The target is an IS200/IS605 family transposase from Spirosomataceae, or possibly one domain of it.

Target sequence: MANTYRKVYLHLVFAVKNRNALLDNKWRADLFKYISKTLTNRGHFTLAVNGYHDHIHIFFDYNGKELIEEVVREIKKTSSNYIKERELTSAKFEWQSGYGVFSHGFRERDAIIKYIVNQEAHHSGRSFRNEYLSLLKSFEVDFKDEYVFDFISDK

The starting design is a 63-residue minibinder: MTKEELEEVFKNYDSDLKDLFLELAEEGKVELDSVEPIDDNRVTIFFTNGQSFIARKKTKEDQ

In silico complex, binder last:
Amino acid sequence: MANTYRKVYLHLVFAVKNRNALLDNKWRADLFKYISKTLTNRGHFTLAVNGYHDHIHIFFDYNGKELIEEVVREIKKTSSNYIKERELTSAKFEWQSGYGVFSHGFRERDAIIKYIVNQEAHHSGRSFRNEYLSLLKSFEVDFKDEYVFDFISDK
Amino acid sequence: MTKEELEEVFKNYDSDLKDLFLELAEEGKVELDSVEPIDDNRVTIFFTNGQSFIARKKTKEDQ
């Protein structure tokens, strides 16, 4: 619609199944570019995509024209196929079931982009588990340890 | 240098993220990889670490 104005920033986080360190730094950046293109082709506006050997962060301006679950499903499906078709891993590649999604305001946009760009540096001394628990706490998300543990446990 | 290459791109394209990514390039956090067209008025700017964002062609009034 010509007179619809929207700024809805979403930060998605999800991990490789069993926290396997399968996102090799030799091809990880190409995967992130592919994910960015997927989002752009669906009419979203990609702001940052980065991650580490076992998880990914995606930050984008959400277009509001499809369900969040549909966006996540498409990203997981196409990125998984990208990895499999190119035989980028020797072990079987799968994303962990589930995801975190967190909204941010415009004033937080640049800080979140910087945070995501610096993932390599952040994880030189900080695990994904600690990072994800901090996100849940900062958004006051209630969780049961037994369910979150399967998603965030180090292998 | 990647900052200088990025500054050259911003002579013809604009984005709300310009100043942020120039800062990141100065700090060595991003490096320009390619500029790929989306349509007649928009491009995607890609960085070697996999980051990207959309920029729009400047109009003559902007130049």

The site spans a target helix carrying K33, S36, K37 and T40, a strand running from F45 to N50, and another helix carrying R109, D110, I113, K114, V117 and N118. It offers hydrophobic side chains and exposed backbone, flanked by positive charges.

All structures and effects here come from comparing computed predictions, and none is measured. Each round edits binder positions in the reference, the best design so far, which is initially the starting design.

Round 1 changes L to Y at position 20, V to A at position 30 and F to L at position 47. The variant scores far below the reference. Binder L20 had rested against target D110, I113 and K114, while the other two positions were peripheral. The model no longer places the binder reliably, so crowding by the tyrosine is only one possibility.

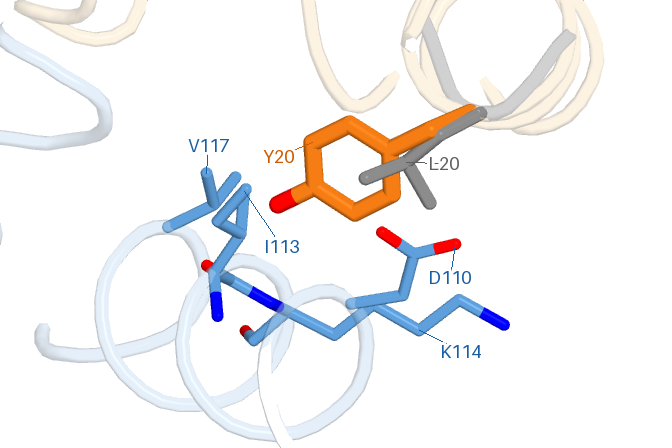
L to Y at position 20, overlaid on the earlier pose near target D110, I113, K114 and V117, with the old side chain gray, the new one orange and target residues blue. Throughout, dashed lines are the polar contacts of just the one model drawn; a bond that most other predictions lack is treated as absent in the text.

Round 2 changes L to V at position 24 and F to I at position 47. The modelled interface deteriorates. Valine grazes target K114 and V117 just as leucine did, and position 47 loses a marginal contact with target K33. Such small contact changes do not explain the decline.

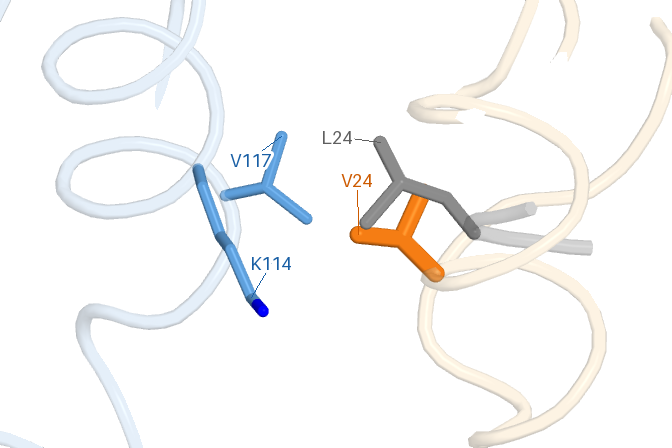
L to V at position 24, beside target K114 and V117.

Round 3 changes L to I at position 17 and G to V at position 50, which is predicted to weaken binding. Isoleucine keeps the packing on target R109 and I113. Glycine had lain near target A29, F32, K33 and V49, but valine makes no lasting contact, and binder Q51 loses its hydrogen bond to the target V49 backbone. A branched side chain may disturb this close approach.

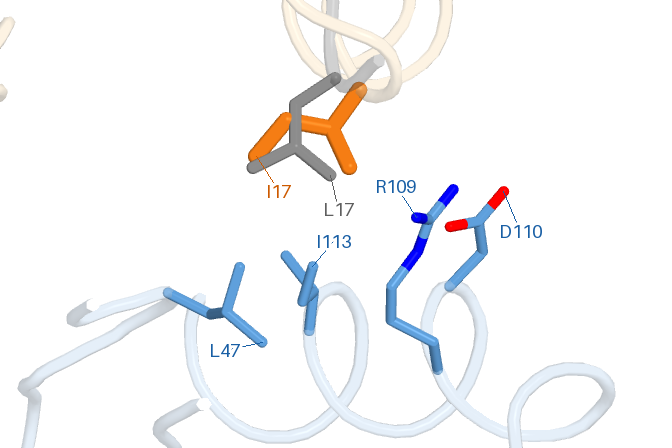
L to I at position 17, with target L47, R109, D110 and I113.

Round 4 changes E to L at position 23 and E to K at position 36. The result scores below the reference. The glutamates had formed salt bridges with target K114 and K37 respectively, and both are lost, along with binder F46's packing on K37. Removing negative charge opposite these lysines is a plausible cause.

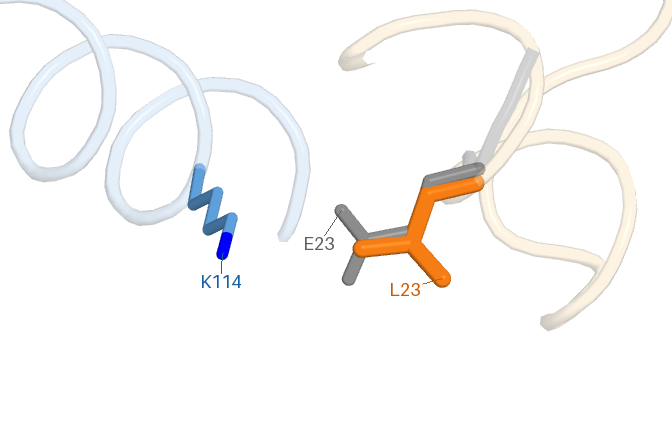
E to L at position 23, facing target K114.

Round 5 changes L to I at position 20 and K to V at position 29. The modelled interface improves greatly, and this becomes the reference. Isoleucine keeps leucine's partners, while valine trades a hydrogen bond to target N118 for light contact with V117 and N118. Binder L17 gains packing on target F45 and L47, although binder E36 loses its salt bridge. The binder may settle better against the hydrophobic surface, but neither edit can be credited alone.

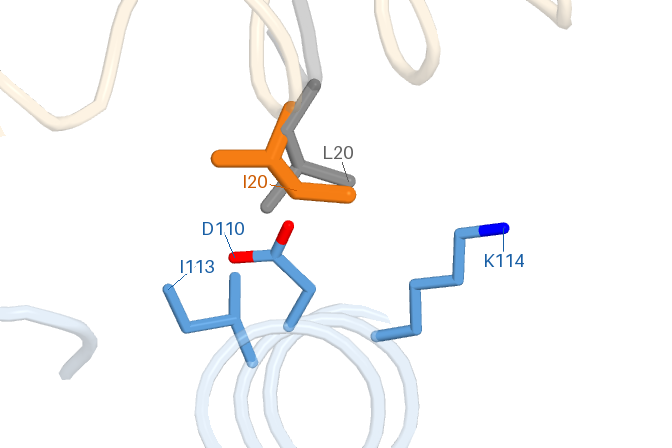
L to I at position 20, against target D110, I113 and K114.

Round 6 changes L to Y at position 24 and F to E at position 46. Predicted binding weakens. Tyrosine extends the packing from target V117 to I113 and K114 and hydrogen-bonds to the K114 backbone. Glutamate still lies against target K33, without a salt bridge, and binder L17 loses target R109. The added contacts may not repay that loss and the removal of an aromatic ring.

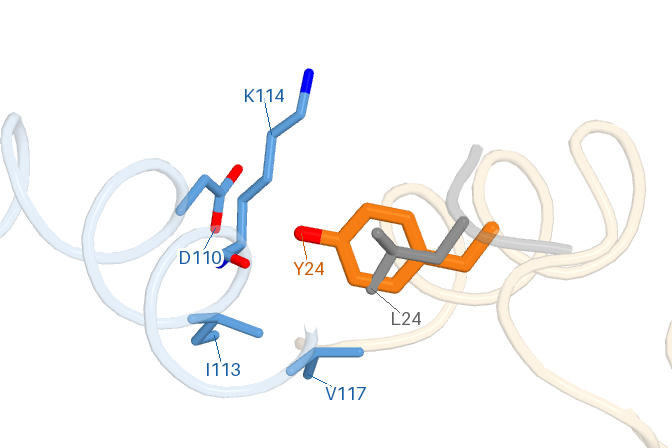
L to Y at position 24, near target D110, I113, K114 and V117.

Round 7 changes F to Y at position 21 and I to T at position 54. This is predicted to strengthen binding, and both edits enter the reference. The ring at position 21 still packs on target I113, and its new hydroxyl hydrogen-bonds to the target L47 backbone. Threonine keeps isoleucine's contact with target T40. Satisfying an exposed backbone group at no cost in packing is the likeliest benefit.

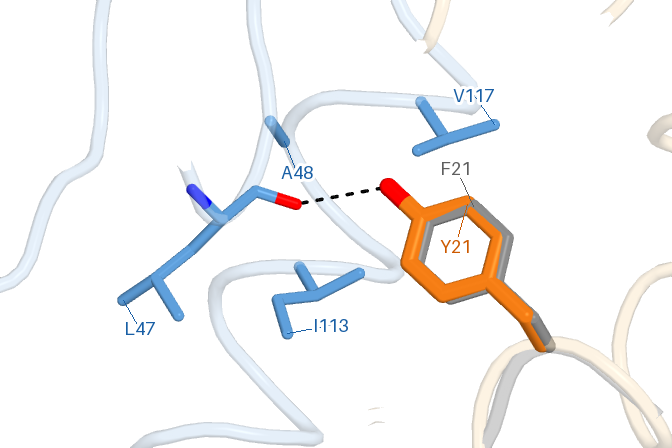
F to Y at position 21, with target L47, A48, I113 and V117.

Round 8 changes L to E at position 17, L to V at position 24 and F to W at position 53. The modelled interface deteriorates sharply. Glutamate gains a salt bridge with target R109 and contact with I113 but loses F45. Valine stays on target V117, and tryptophan reaches target L47. Burying a charge beside L47 and I113 may cost more than the salt bridge returns.

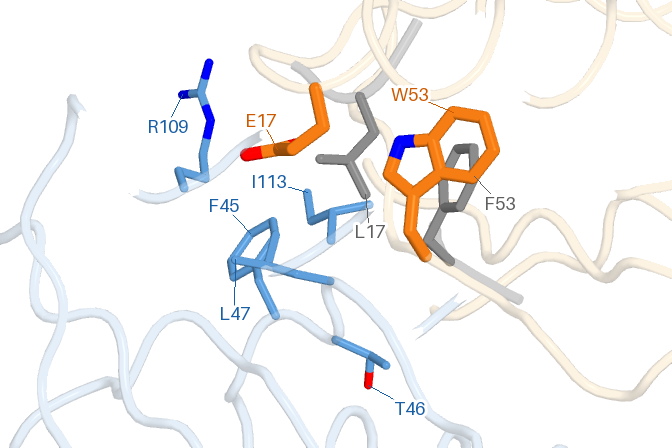
L to E at position 17 and F to W at position 53, with target F45, T46, L47, R109 and I113.

Round 9 changes I to L at position 20, V to A at position 29 and Q to T at position 51. The variant scores about level with the reference, which is retained. Leucine meets the same target residues as isoleucine, and threonine preserves the hydrogen bond to the target V49 backbone, though packing on target V117 thins. This suggests that round 5 owed more to removing binder K29 than to the isoleucine, unless the edits here offset one another.

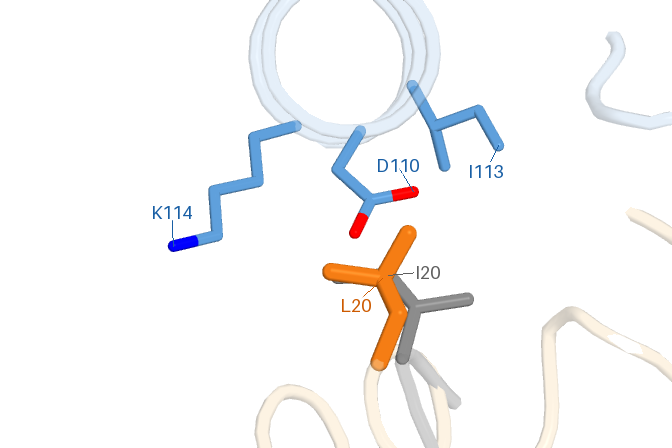
I to L at position 20, against target D110, I113 and K114.

Round 10 changes S to G at position 15 and D to F at position 16. Predicted binding weakens considerably. Binder D16 had made a salt bridge with target K7 and a backbone hydrogen bond to target R109. Phenylalanine replaces these with packing on target F45, L47 and R109, while glycine loses a faint contact with F45. The loop probably needs its polar anchor, and glycine may also loosen it.

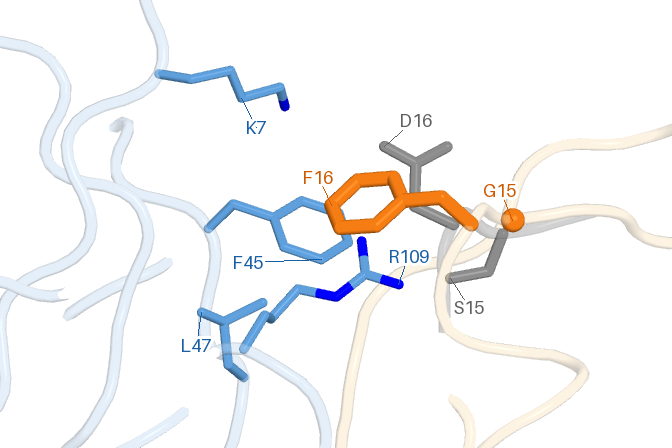
D to F at position 16 and S to G at position 15, near target K7, F45, L47 and R109.

Round 11 changes L to Y at position 17, Y to R at position 21 and F to Q at position 53. The design falls far below the reference. No dependable binding arrangement emerges, so the new contacts are unknown. Binder L17 and Y21 had covered target F45, L47 and I113, a patch that plausibly suits neither extra bulk nor a positive charge.

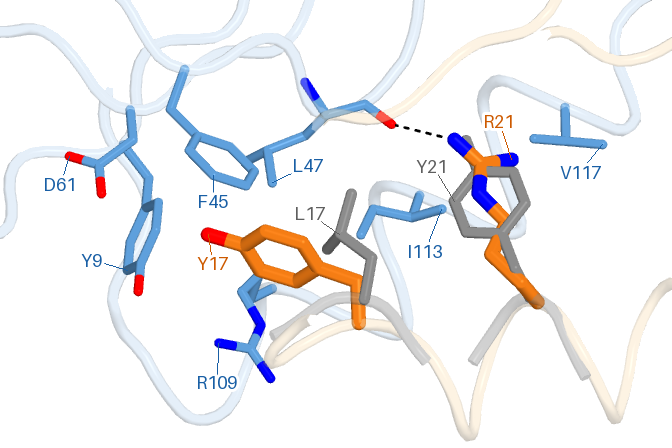
L to Y at position 17 and Y to R at position 21, with target residues including F45, L47, R109 and I113.

Round 12 changes L to G at position 24 and F to L at position 47. The modelled interface deteriorates severely, and the binder's placement becomes uncertain. Glycine removes the side chain that met target V117 and may destabilize the binder's helix. Binder F47 only skims target K33, yet every round replacing it has declined, so it may support the binder's fold.

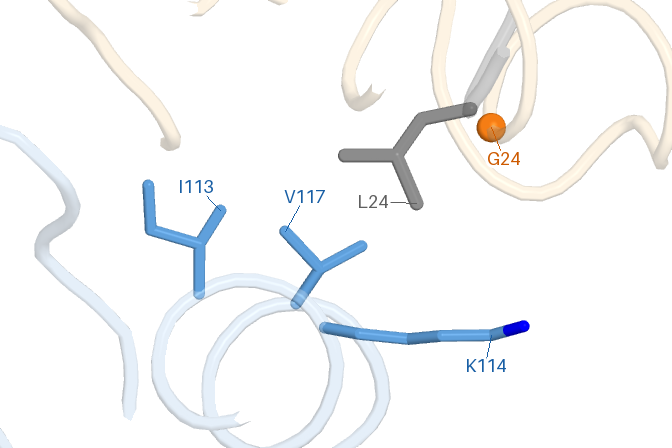
L to G at position 24, beside target I113, K114 and V117.

Round 13 changes Y to F at position 21 and A to V at position 25. This is predicted to weaken binding greatly. Phenylalanine stays on target I113 but cannot hydrogen-bond to the target L47 backbone, and binder E27 loses its salt bridge with target K114. The missing hydroxyl is a likely contributor. Position 25 makes no stable contact either way, though valine could strain the helix.

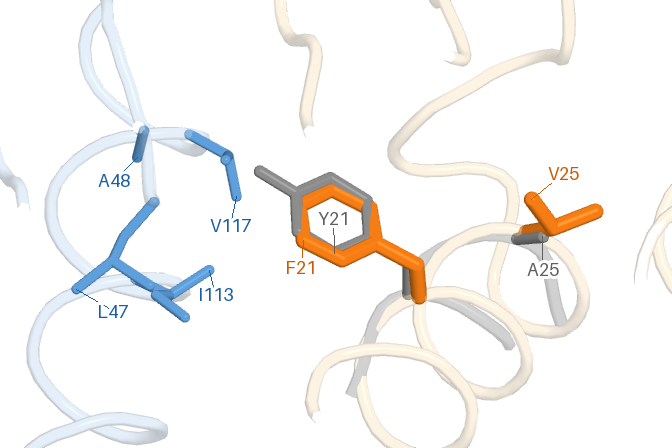
Y to F at position 21, from the variant also carrying A to V at position 25, with target L47, A48, I113 and V117.

Round 14 changes E to L at position 27 and D to F at position 33. The variant scores far below the reference. Salt bridges to target K114 and K33 disappear, leaving leucine without a partner and phenylalanine just brushing K33. As in round 4, these lysines appear to favor acidic neighbors.

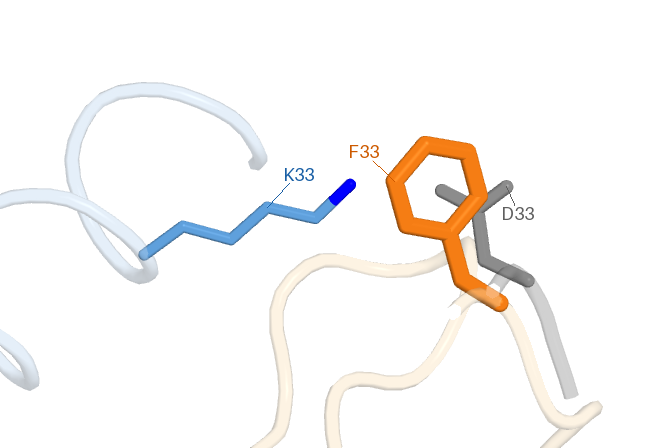
D to F at position 33, facing target K33.

Round 15 changes Y to M at position 21, Q to F at position 51 and T to W at position 54. The modelled interface deteriorates markedly. Methionine makes only faint contact with target L47 and I113. Phenylalanine spreads over target A48, V49 and V117, and tryptophan shifts from target T40 to F45. The hydrogen bonds to the target L47 and V49 backbone are gone, as is binder D16's salt bridge, and larger rings seem not to compensate.

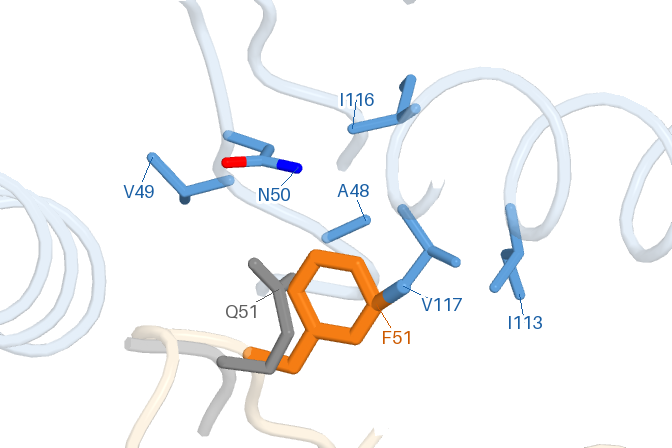
Q to F at position 51, with target A48, V49, N50, I113, I116 and V117.

Round 16 changes E to D at position 27 and F to K at position 53. The design scores far below the reference, and the model finds no convincing placement. Aspartate keeps the charge but may be too short to reach target K114. Binder F53 had only light contact with target T46, so lysine might act by disturbing the binder's packing or bringing positive charge toward a basic site.

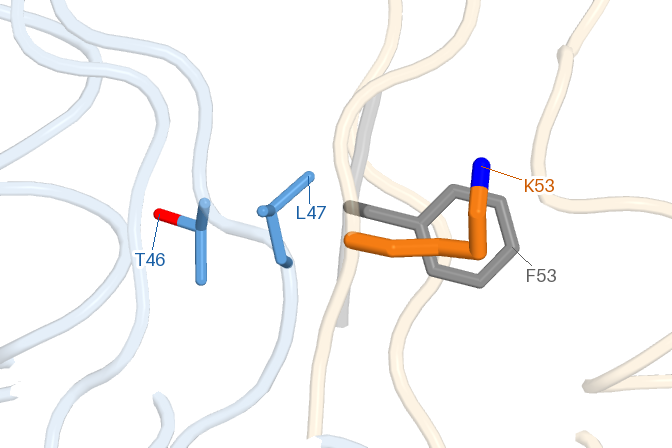
F to K at position 53, near target T46 and L47.

Round 17 changes Y to F at position 21, V to A at position 29 and E to K at position 31. Predicted binding weakens. The hydrogen bond to the target L47 backbone is again lost, and alanine loosens contact with target V117. Position 31 has no regular partner before or after. Since alanine at position 29 was tolerated in round 9, suspicion falls on the lost hydroxyl, though the charge reversal may contribute.

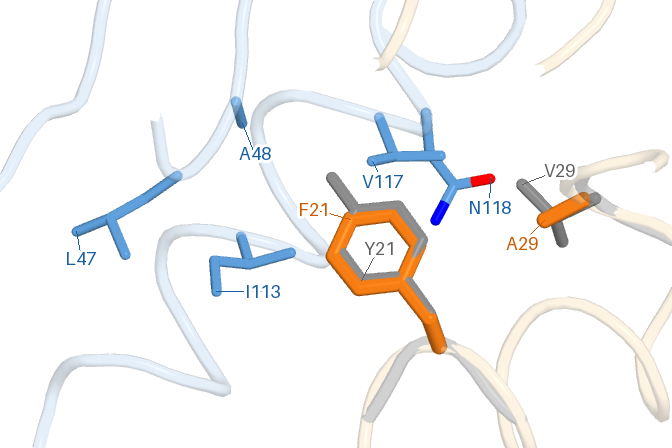
Y to F at position 21 and V to A at position 29, with target L47, A48, I113, V117 and N118.

Round 18 changes L to I at position 17, I to V at position 38 and Q to V at position 51. The modelled interface improves, and the variant becomes the reference. Binder I17 exchanges target F45 for I113 while keeping L47 and R109, and binder V38 gains packing on target T40. Binder V51 gives up the hydrogen bond to target V49 but packs on N50 and V117. Elsewhere, binder Y21 reaches target V117, E36 regains target K37, and R42 hydrogen-bonds to the target T40 backbone. Compact branched side chains may allow a closer fit, although the edit at position 17 also appeared in round 3's decline.

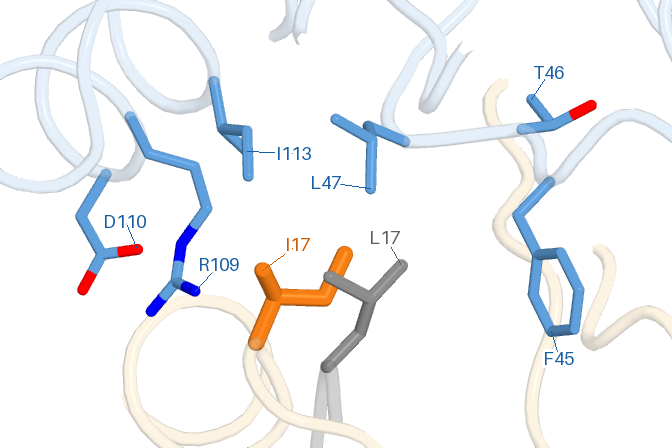
L to I at position 17, with target F45, T46, L47, R109, D110 and I113.

The best design overall combines the edits of rounds 5, 7 and 18. It scores far above the start, and its interface is predicted with confidence.

Final sequence: MTKEELEEVFKNYDSDIKDIYLELAEEGVVELDSVEPVDDNRVTIFFTNGVSFTARKKTKEDQ

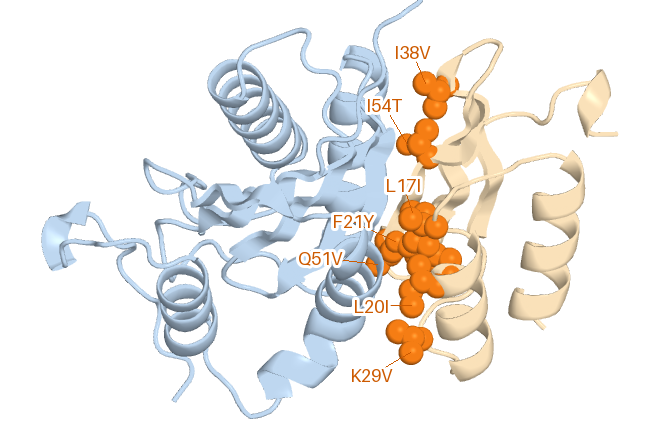
The final complex, with the target pale blue, the binder pale orange and side chains that differ from the start as orange spheres.

For this target, the predictions favor a hydrophobic center with an acidic rim. Binder positions 17, 20 and 24 suit medium aliphatic side chains covering target L47, I113 and V117, and position 21 favors tyrosine, which both packs and bonds to the L47 backbone. Small side chains serve at positions 29, 38 and 51. Binder T54 hydrogen-bonds with the target T46 backbone, while binder F46 lies on target K33 and K37 and binder F53 on target L47. Around this center, binder D16 pairs with target K7, E23 and E27 with K114, D33 with K33, and E36 with K37.

The predictions disfavor stripping those acids, placing charges in the hydrophobic center, and trading polar anchors for large rings. They also advise caution with binder F47, G50 and F53, whose replacement accompanied declines despite their light contacts at the time. Every round combined edits, so these preferences are inferences, best supported where a pattern recurs.